A leucine on a β-strand, flanked by aromatic side chains, lies at the centre of this site on a broad-specificity NMP kinase from Paenibacillaceae. The binder is a nanobody whose CDR3 pairs with that leucine's backbone. All structures and binding outcomes here come from computation, not experiment.

Target: MTFPLFIVAGTSGSGKTTVSYEVQKVLGVGFNVYDMDTIVVKQDFQTACNNWIRIAYHNALGGNTTILFGAVPYPYNVFVCDHFHHFDQLHYLLLHCNQDTRNQRLTERGGWTPNGIQQTIAYGEKQYAEFKRANFPIINTTDTPVTQVAEQIKEWVLKPEG

Starting nanobody: EVQLLESGGGEVQPGGSLRLSCAASGFLFQPFHHSWYRQAPGKQREWVSTIKINGRTEYAESVKGRFTISRDNAKNTLYLQMSSLRAEDTAVYYCATAPANTRKVPDESSVSYWGQGTLVTVKP

Predicted complex (target, then binder):
């Protein structure tokens, strides 16, 4: 028996954490929404990733759909997780904000060097281009209220499979 | 730009073997289902085999036990190992990708990207 999995990707500064809490509110019963960063210990992203996929599988056995917010596939490589083979349908969406907004968000958060911010911005632009070329869904978080972003994600999650 | 490029086609005697390759470029390889299709002269294109995002493989009845689909994610390459080839396997072989979120594989209508094809000819 195989199940769907939902992944909301985006690099640091894209708005994932704040949006994830709002999405949990608006989806409600039958859905479990997680920010993958919340269980990372000592930057061991792949252990956290393996554990989230195990949780997603057990949620699915209980009839619940899991939405994971995290920078997939790097540093979270879901495709090598032991329990990923239980998921035959992957819904993959990118949260993206413009470079100036990302720079501002990461600067205000603190703990980032200017070079680290520029590397994150560059990776985010590469990922944006990849999602555009592959025609994967992208939601703009530049100047978009969290509630509106969360509603767009809800619509995407509840949309009939296409 | 997404590109799929097949290679490895050619002429072979009945009972022979060929290995087809499909090199993918332009985006992440793993968030797609990958398939082989073939089209014989004057016939409709037909599904041959699929490898899904979760690693499951499926085969058309006509090729079960003779063909093996595989992939190398590090090289972004899909393979079709063909053995015990018959005249009826003569066709242009295409690699194809379908979005990871569909359950309509195999179904040509779900394919997002096609390769240009490689010709396999099995001598009478």
């Amino acid at each position: 028996m195989t199940f769907p999995l939902f992944i909301v990707a985006g690099t640091s500064g894209s708005g994932k954490t704040t949006v994830s809490y709002e999405v949990q509110k608006v989806l409600g019963v039958g859905f479990n929404v997680y920010d993958m960063d919340t269980i990372v210990v000592k930057q061991d992203f792949q252990t956290a990733c393996n554990n989230w996929i195990r949780i997603a599988y057990h949620n699915a056995l209980g009839g619940n759909t899991t939405i994971l917010f995290g920078a997939v596939p790097y540093p979270y490589n879901v495709f090598v997780c032991d329990h990923f083979h239980h998921f035959d349908q992957l819904h993959y969406l990118l949260l993206h904000c413009n470079q100036d907004t990302r720079n501002q968000r990461l600067t205000e958060r603190g703990g980032w060097t200017p070079n680290g911010i520029q590397q994150t911005i560059a990776y985010g632009e590469k990922q944006y281009a990849e999602f555009k070329r592959a025609n994967f869904p992208i939601i703009n978080t530049t100047d978009t209220p969290v509630t509106q972003v969360a509603e767009q994600i809800k619509e995407w999650v509840l949309k009939p499979e296409g | 730009e997404v590109q799929l490029l097949e290679s490895g086609g050619g002429e072979v005697q009945p009972g022979g073997s060929l290995r087809l390759s499909c090199a993918a470029s332009g985006f992440l390889f793993q968030p797609f289902h990958h398939s082989w299709y073939r089209q014989a002269p004057g016939k409709q294109r037909e599904w041959v085999s699929t490898i899904k995002i979760n690693g499951r493989t499926e085969y058309a009845e006509s090729v079960k036990g003779r063909f093996t689909i595989s992939r190398d994610n590090a090289k972004n390459t899909l393979y079709l190992q063909m053995s015990s080839l018959r005249a009826e396997d003569t066709a242009v072989y295409y690699c194809a990708t379908a979005p990871a979120n569909t359950r309509k594989v195999p179904d040509e209508s779900s394919v997002s990207y096609w390769g240009q094809g490689t010709l396999v000819t099995v001598k009478p």

Numbering runs sequentially along each chain, without an antibody scheme. Each variant makes substitutions in the reference, the best nanobody so far, and is compared with it.

## Variant 1

What does isoleucine in place of Arg103 do? This CDR3 arginine forms a salt bridge with target Asp88 and a hydrogen bond with Gln89.

Prediction: Predicted binding is much weaker. Isoleucine only grazes target Gln89, probably lacking the necessary reach and polar tip. Arginine stays.

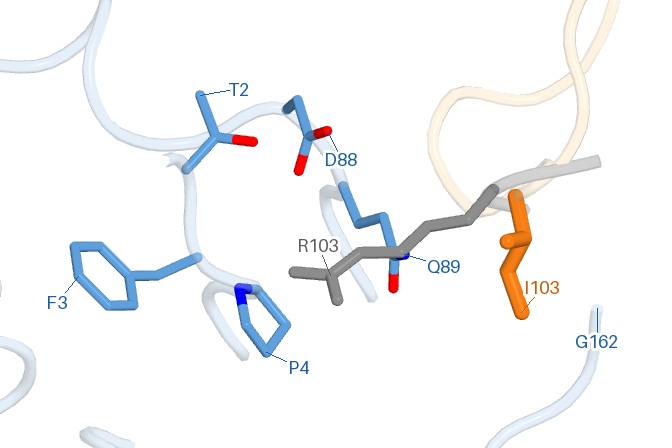
Isoleucine (orange) in place of Arg103 (gray), with target residues in blue, including Asp88 and Gln89. In every panel, a dashed line is a polar contact in that particular model; only those that persist from model to model count as bonds in the text.

## Variant 2

How does serine in place of Ala100 fare? The CDR3 alanine rests against target Leu90, and their backbones pair.

Prediction: Predicted affinity increases, and serine enters the reference. It keeps the pairing and adds a hydrogen bond to the Leu90 backbone, suggesting that a small hydroxyl suits this spot.

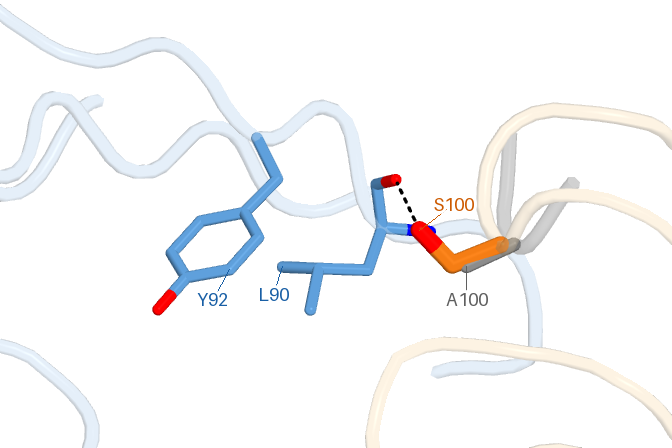
Serine in place of Ala100, with target Leu90 and Tyr92.

## Variant 3

What follows from valine in place of Ile53 and serine in place of Asn101? In CDR2, Ile53 touches target Asp88, Gln89 and Leu90. In CDR3, Asn101 lies along target Gln89 to His91.

Prediction: The pair ranks better and is carried forward. Valine meets target Phe79 and Phe84, perhaps a snugger hydrophobic fit, while serine preserves the strand contacts. Binder Arg103 loses its salt bridge. This variant alone cannot apportion the credit.

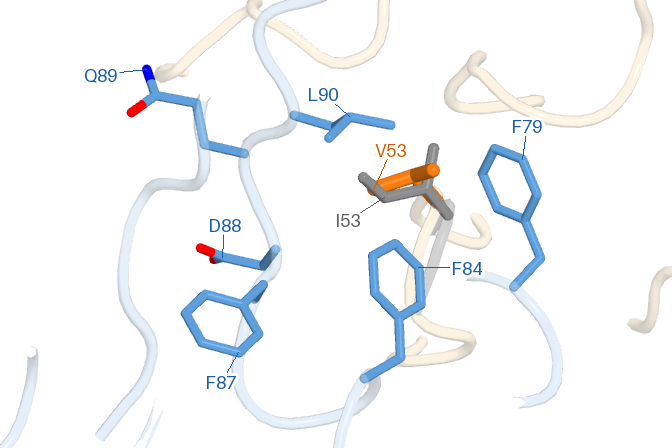
Valine in place of Ile53, with target Phe79, Phe84, Asp88 and Leu90.

## Variant 4

What about tyrosine in place of His33, a CDR1 residue that just brushes target Asp88?

Prediction: This is a large predicted loss. Tyrosine hydrogen-bonds to the Asp88 backbone, but binder Val53 leaves target Phe79. The larger ring may disturb neighbouring packing.

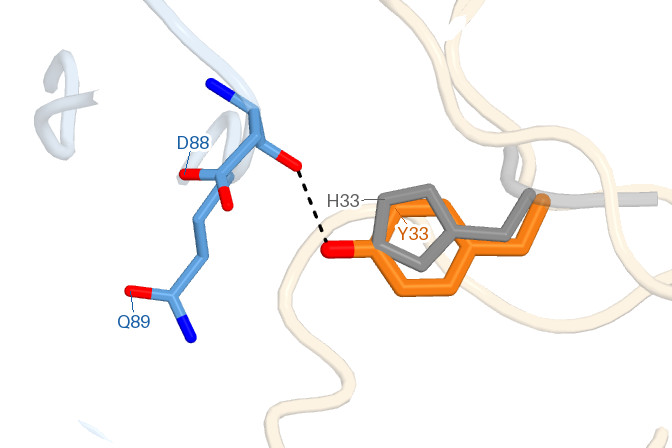
Tyrosine in place of His33, with target Asp88 and Gln89.

## Variant 5

How does glutamate in place of Gln30 compare? This CDR1 glutamine leans on target Phe79.

Prediction: The ranking hardly moves, and glutamine stays. Glutamate keeps the contact, presumably because its shape is similar.

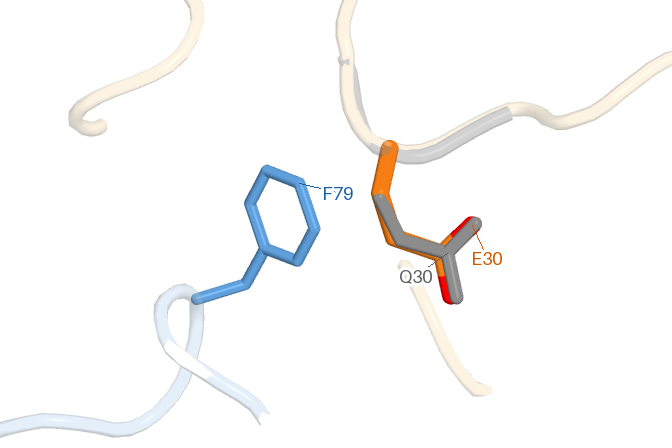
Glutamate in place of Gln30, with target Phe79.

## Variant 6

What happens with tyrosine in place of Ser100, which hydrogen-bonds to the backbone of target Leu90?

Prediction: The variant ranks far worse. No reliable bound arrangement emerges, so crowding by the ring is only a plausible guess.

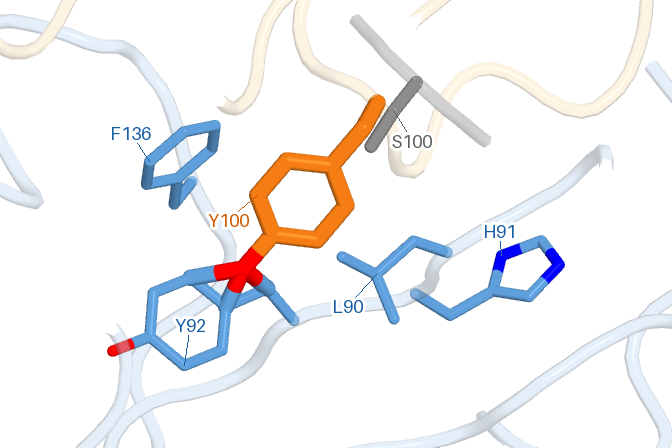
Tyrosine in place of Ser100, with target Leu90, His91, Tyr92 and Phe136.

## Variant 7

What does arginine in place of Pro106 do? This CDR3 proline has no lasting contact with the target.

Prediction: It is predicted to strengthen binding and joins the reference. Arginine makes no stable contact either, but binder Asn54 gains a hydrogen bond to the target's Phe87 backbone, and binder Arg103 one to target Gln89. The effect may be indirect, through loop shape.

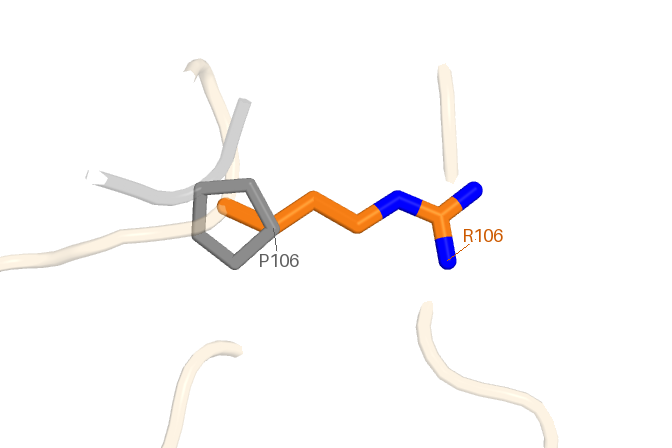
Arginine in place of Pro106, with no target residue near enough to draw.

## Variant 8

What comes of threonine in place of Leu28, methionine in place of Pro31 and leucine in place of Ser112? In CDR1, Leu28 touches target Glu130, Phe131 and Phe136, while Pro31 touches target Phe79, Tyr92 and Phe136. Ser112, in CDR3, has no regular partner.

Prediction: Predicted binding is stronger, and all three are kept. Threonine hydrogen-bonds to target Glu130, and leucine reaches target Ala134. The methionine backbone and binder Ser100 both hydrogen-bond to target Tyr92. Replacing proline frees a backbone NH, which may help, though no substitution is tested alone.

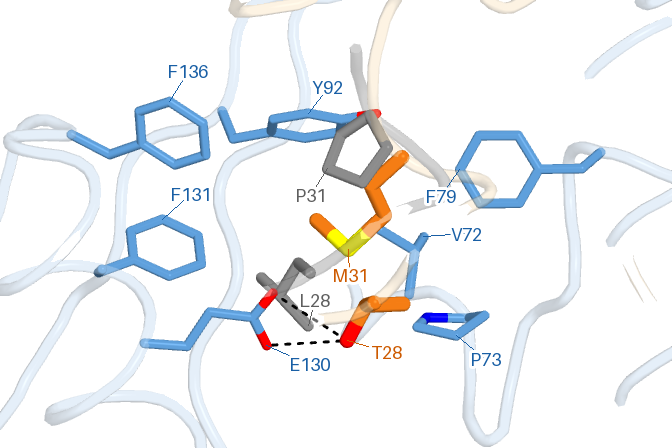
Methionine in place of Pro31 and threonine in place of Leu28, with target Pro73, Phe79, Tyr92 and Glu130.

## Variant 9

How does alanine in place of Ser101 fare? The serine touches target His91 and bonds through its backbone to Gln89 and Leu90.

Prediction: Predicted affinity is essentially unchanged, and serine remains. The same contacts persist, suggesting that the backbone does most of the work here.

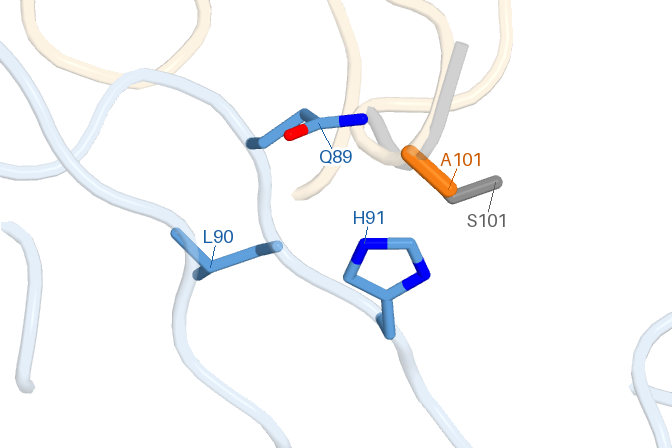
Alanine in place of Ser101, with target Gln89, Leu90 and His91.

## Variant 10

What about lysine in place of Phe27 with phenylalanine in place of Ser100? Phe27, in CDR1, skims target Glu130. Ser100 hydrogen-bonds to target Leu90 and Tyr92.

Prediction: Predicted affinity decreases sharply. The nanobody shifts, the new ring trades serine's hydrogen bonds for hydrophobic contacts, and lysine lands near target Lys126. Both bulk and charge repulsion could contribute.

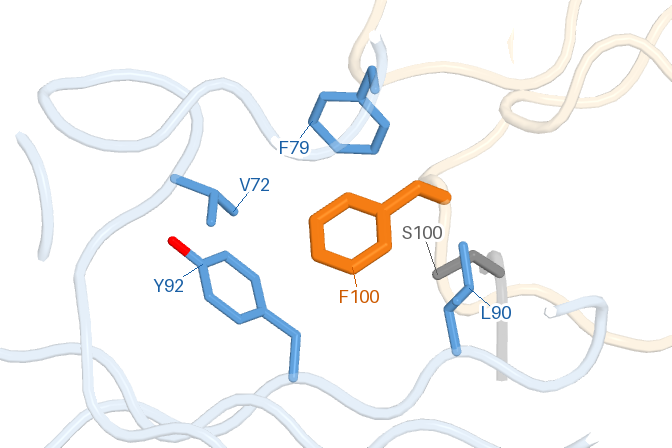
Phenylalanine in place of Ser100, with target Val72, Phe79, Leu90 and Tyr92.

## Variant 11

What follows from phenylalanine in place of Asn54, valine in place of Ser100 and tyrosine in place of Leu112? Asn54, in CDR2, bonds to the target backbone at His85 and Phe87. Ser100 holds target Leu90 and Tyr92, and Leu112 touches target Ala134.

Prediction: The combination ranks far worse and yields no dependable model of the complex. Removing two hydrogen-bonding side chains may be responsible, but the effects cannot be separated.

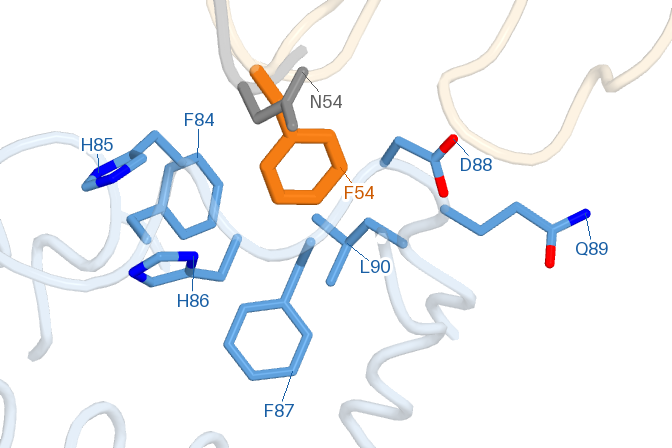
Phenylalanine in place of Asn54, with target Phe84 through Leu90.

## Variant 12

What does phenylalanine in place of Ser100 do alone, where serine bonds to target Leu90 and Tyr92?

Prediction: It is predicted to weaken binding greatly. The ring touches target Leu90, His91, Tyr92 and Phe136, but this position's backbone pairing disappears. Added packing apparently cannot repay the lost hydrogen bonds.

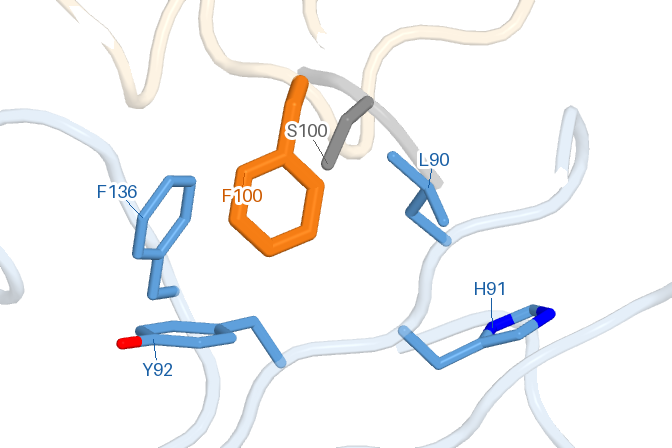
Phenylalanine in place of Ser100, with target Leu90, His91, Tyr92 and Phe136.

## Variant 13

How do leucine in place of Met31, tryptophan in place of Ser100 and glutamate in place of Tyr113 combine? Met31 contacts target Phe79 and Tyr92, Ser100 pairs with target Leu90, and CDR3's Tyr113 grazes target Arg133 and Ala134.

Prediction: The predicted loss is large. Tryptophan packs widely and hydrogen-bonds to target Leu90, but without backbone pairing. The bonds to target Tyr92 vanish, and glutamate finds no partner. Bulk at position 100 is again a likely contributor.

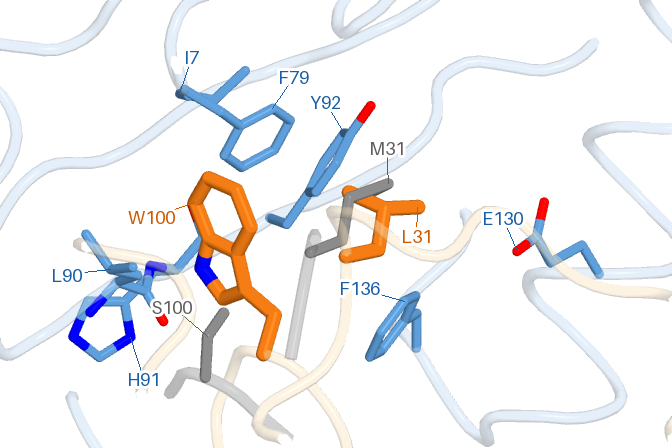
Tryptophan in place of Ser100 and leucine in place of Met31, with target Phe79, Leu90, Tyr92 and Phe136.

## Variant 14

What happens with leucine in place of Val53, histidine in place of Arg103 and valine in place of Tyr113? Val53 sits against target Phe79, Phe84 and Asp88, Arg103 against target Gln89, and Tyr113 lightly against target Arg133 and Ala134.

Prediction: Predicted binding is far weaker. Leucine reaches target Leu90, histidine scarcely meets Gln89, and valine has no consistent contact. Both hydrogen bonds to target Tyr92 disappear, a possible cause that cannot be assigned to one substitution.

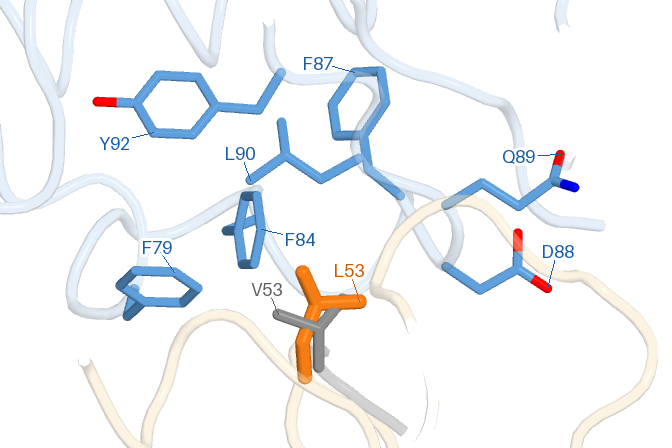
Leucine in place of Val53, with target Phe79, Phe84, Leu90 and Tyr92.

## Variant 15

How does isoleucine in place of Val53 compare? This restores the starting residue where valine meets target Phe79, Phe84 and Asp88.

Prediction: It ranks worse. Isoleucine adds contact with target Leu90, while binder Ser100 loses its bond to target Tyr92. The extra carbon may nudge that hydrogen bond out of alignment.

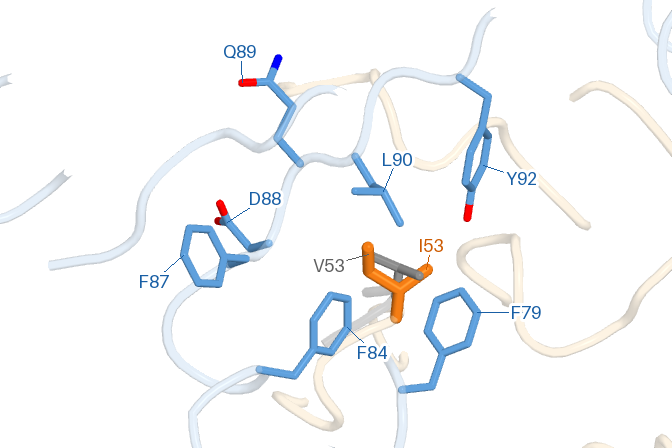
Isoleucine in place of Val53, with target Phe79, Phe84, Leu90 and Tyr92.

## Variant 16

What does glutamate in place of Gln30 do in the current reference, where glutamine still touches target Phe79?

Prediction: Predicted binding stays about level, and the reference stands. The contact survives, so charge seems to matter little here.

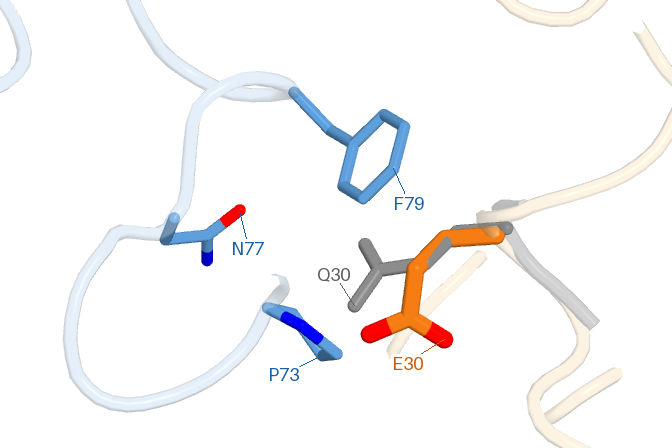
Glutamate in place of Gln30, with target Pro73, Asn77 and Phe79.

## Variant 17

What comes of lysine in place of Phe27, tyrosine in place of Thr102 and threonine in place of Lys104? Phe27 brushes target Glu130. In CDR3, Thr102 brushes target Gln89, while Lys104 lacks a settled partner.

Prediction: Predicted affinity decreases. Lysine engages target Glu130, tyrosine rests on target Glu161 and Gly162, and threonine skims Glu161. Binder Gly26 and Thr28 lose their backbone hydrogen bonds to the target, which may outweigh these additions.

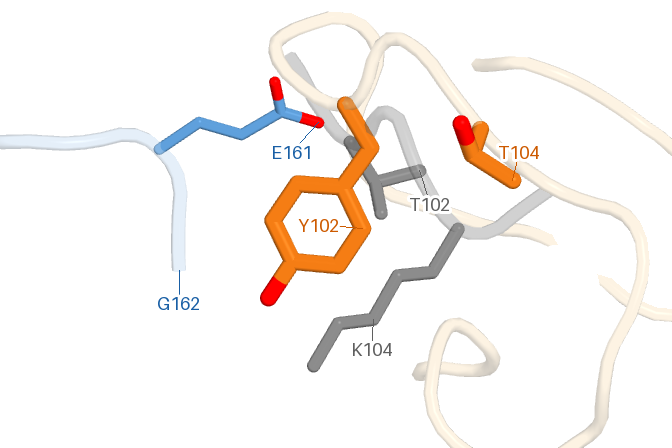
Tyrosine in place of Thr102 and threonine in place of Lys104, with target Glu161 and Gly162.

## Variant 18

What about methionine in place of Leu112, which rests on target Ala134?

Prediction: This is a predicted loss. Methionine also reaches target Phe136, but binder Met31 and Ser100 lose their bonds to target Tyr92. The longer chain may alter how the nanobody sits.

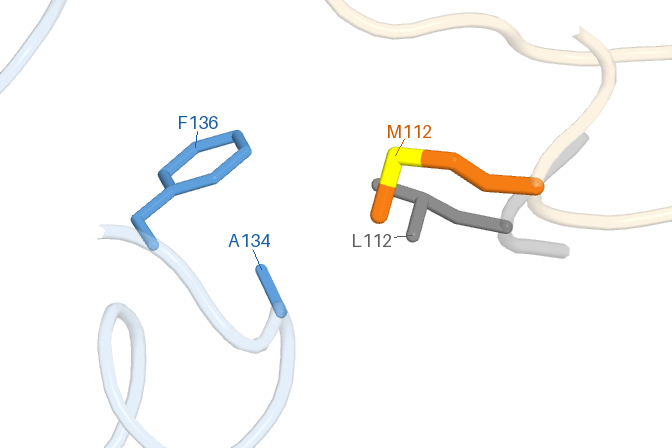
Methionine in place of Leu112, with target Ala134 and Phe136.

## What the predictions favor

Variant 8 is the best design overall. It ranks far better than the start and has a confidently modelled interface, carrying Thr28, Met31, Val53, Ser100, Ser101, Arg106 and Leu112.

Final nanobody: EVQLLESGGGEVQPGGSLRLSCAASGFTFQMFHHSWYRQAPGKQREWVSTIKVNGRTEYAESVKGRFTISRDNAKNTLYLQMSSLRAEDTAVYYCATAPSSTRKVRDESSVLYWGQGTLVTVKP

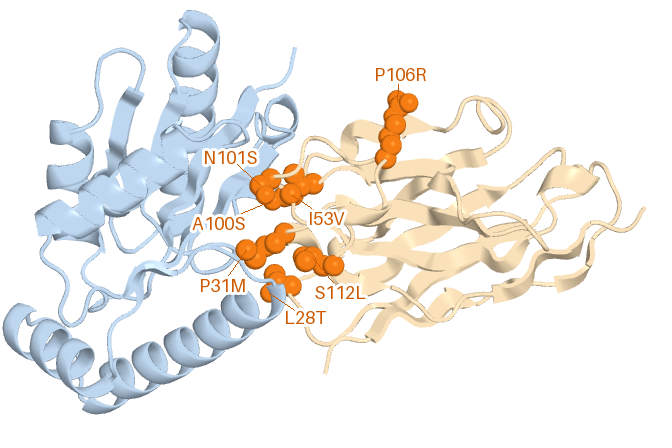
The final complex, with the target pale blue, the binder pale orange and side chains that differ from the start as orange spheres.

The predictions favor backbone pairing between binder positions 100 and 101 and target Leu90. Position 100 does best with small, polar serine, while 101 accepts serine or alanine. Nearby, they favor a long, polar arginine at 103 against target Gln89.

In CDR2, compact Val53 suits target Phe79 and Phe84, and Asn54 offers an amide to the target backbone. In CDR1, Thr28 bonds to target Glu130, Met31 packs against target Phe79 and Tyr92, and position 30 takes glutamine or glutamate. Elsewhere in CDR3, leucine is preferred to methionine at 112, and arginine to proline at 106.

The predictions argue against aromatic rings at 100, tyrosine at 33 and larger side chains at 53. Extra hydrophobic contact repeatedly ranks worse when it comes with lost hydrogen bonds to target Leu90 or Tyr92.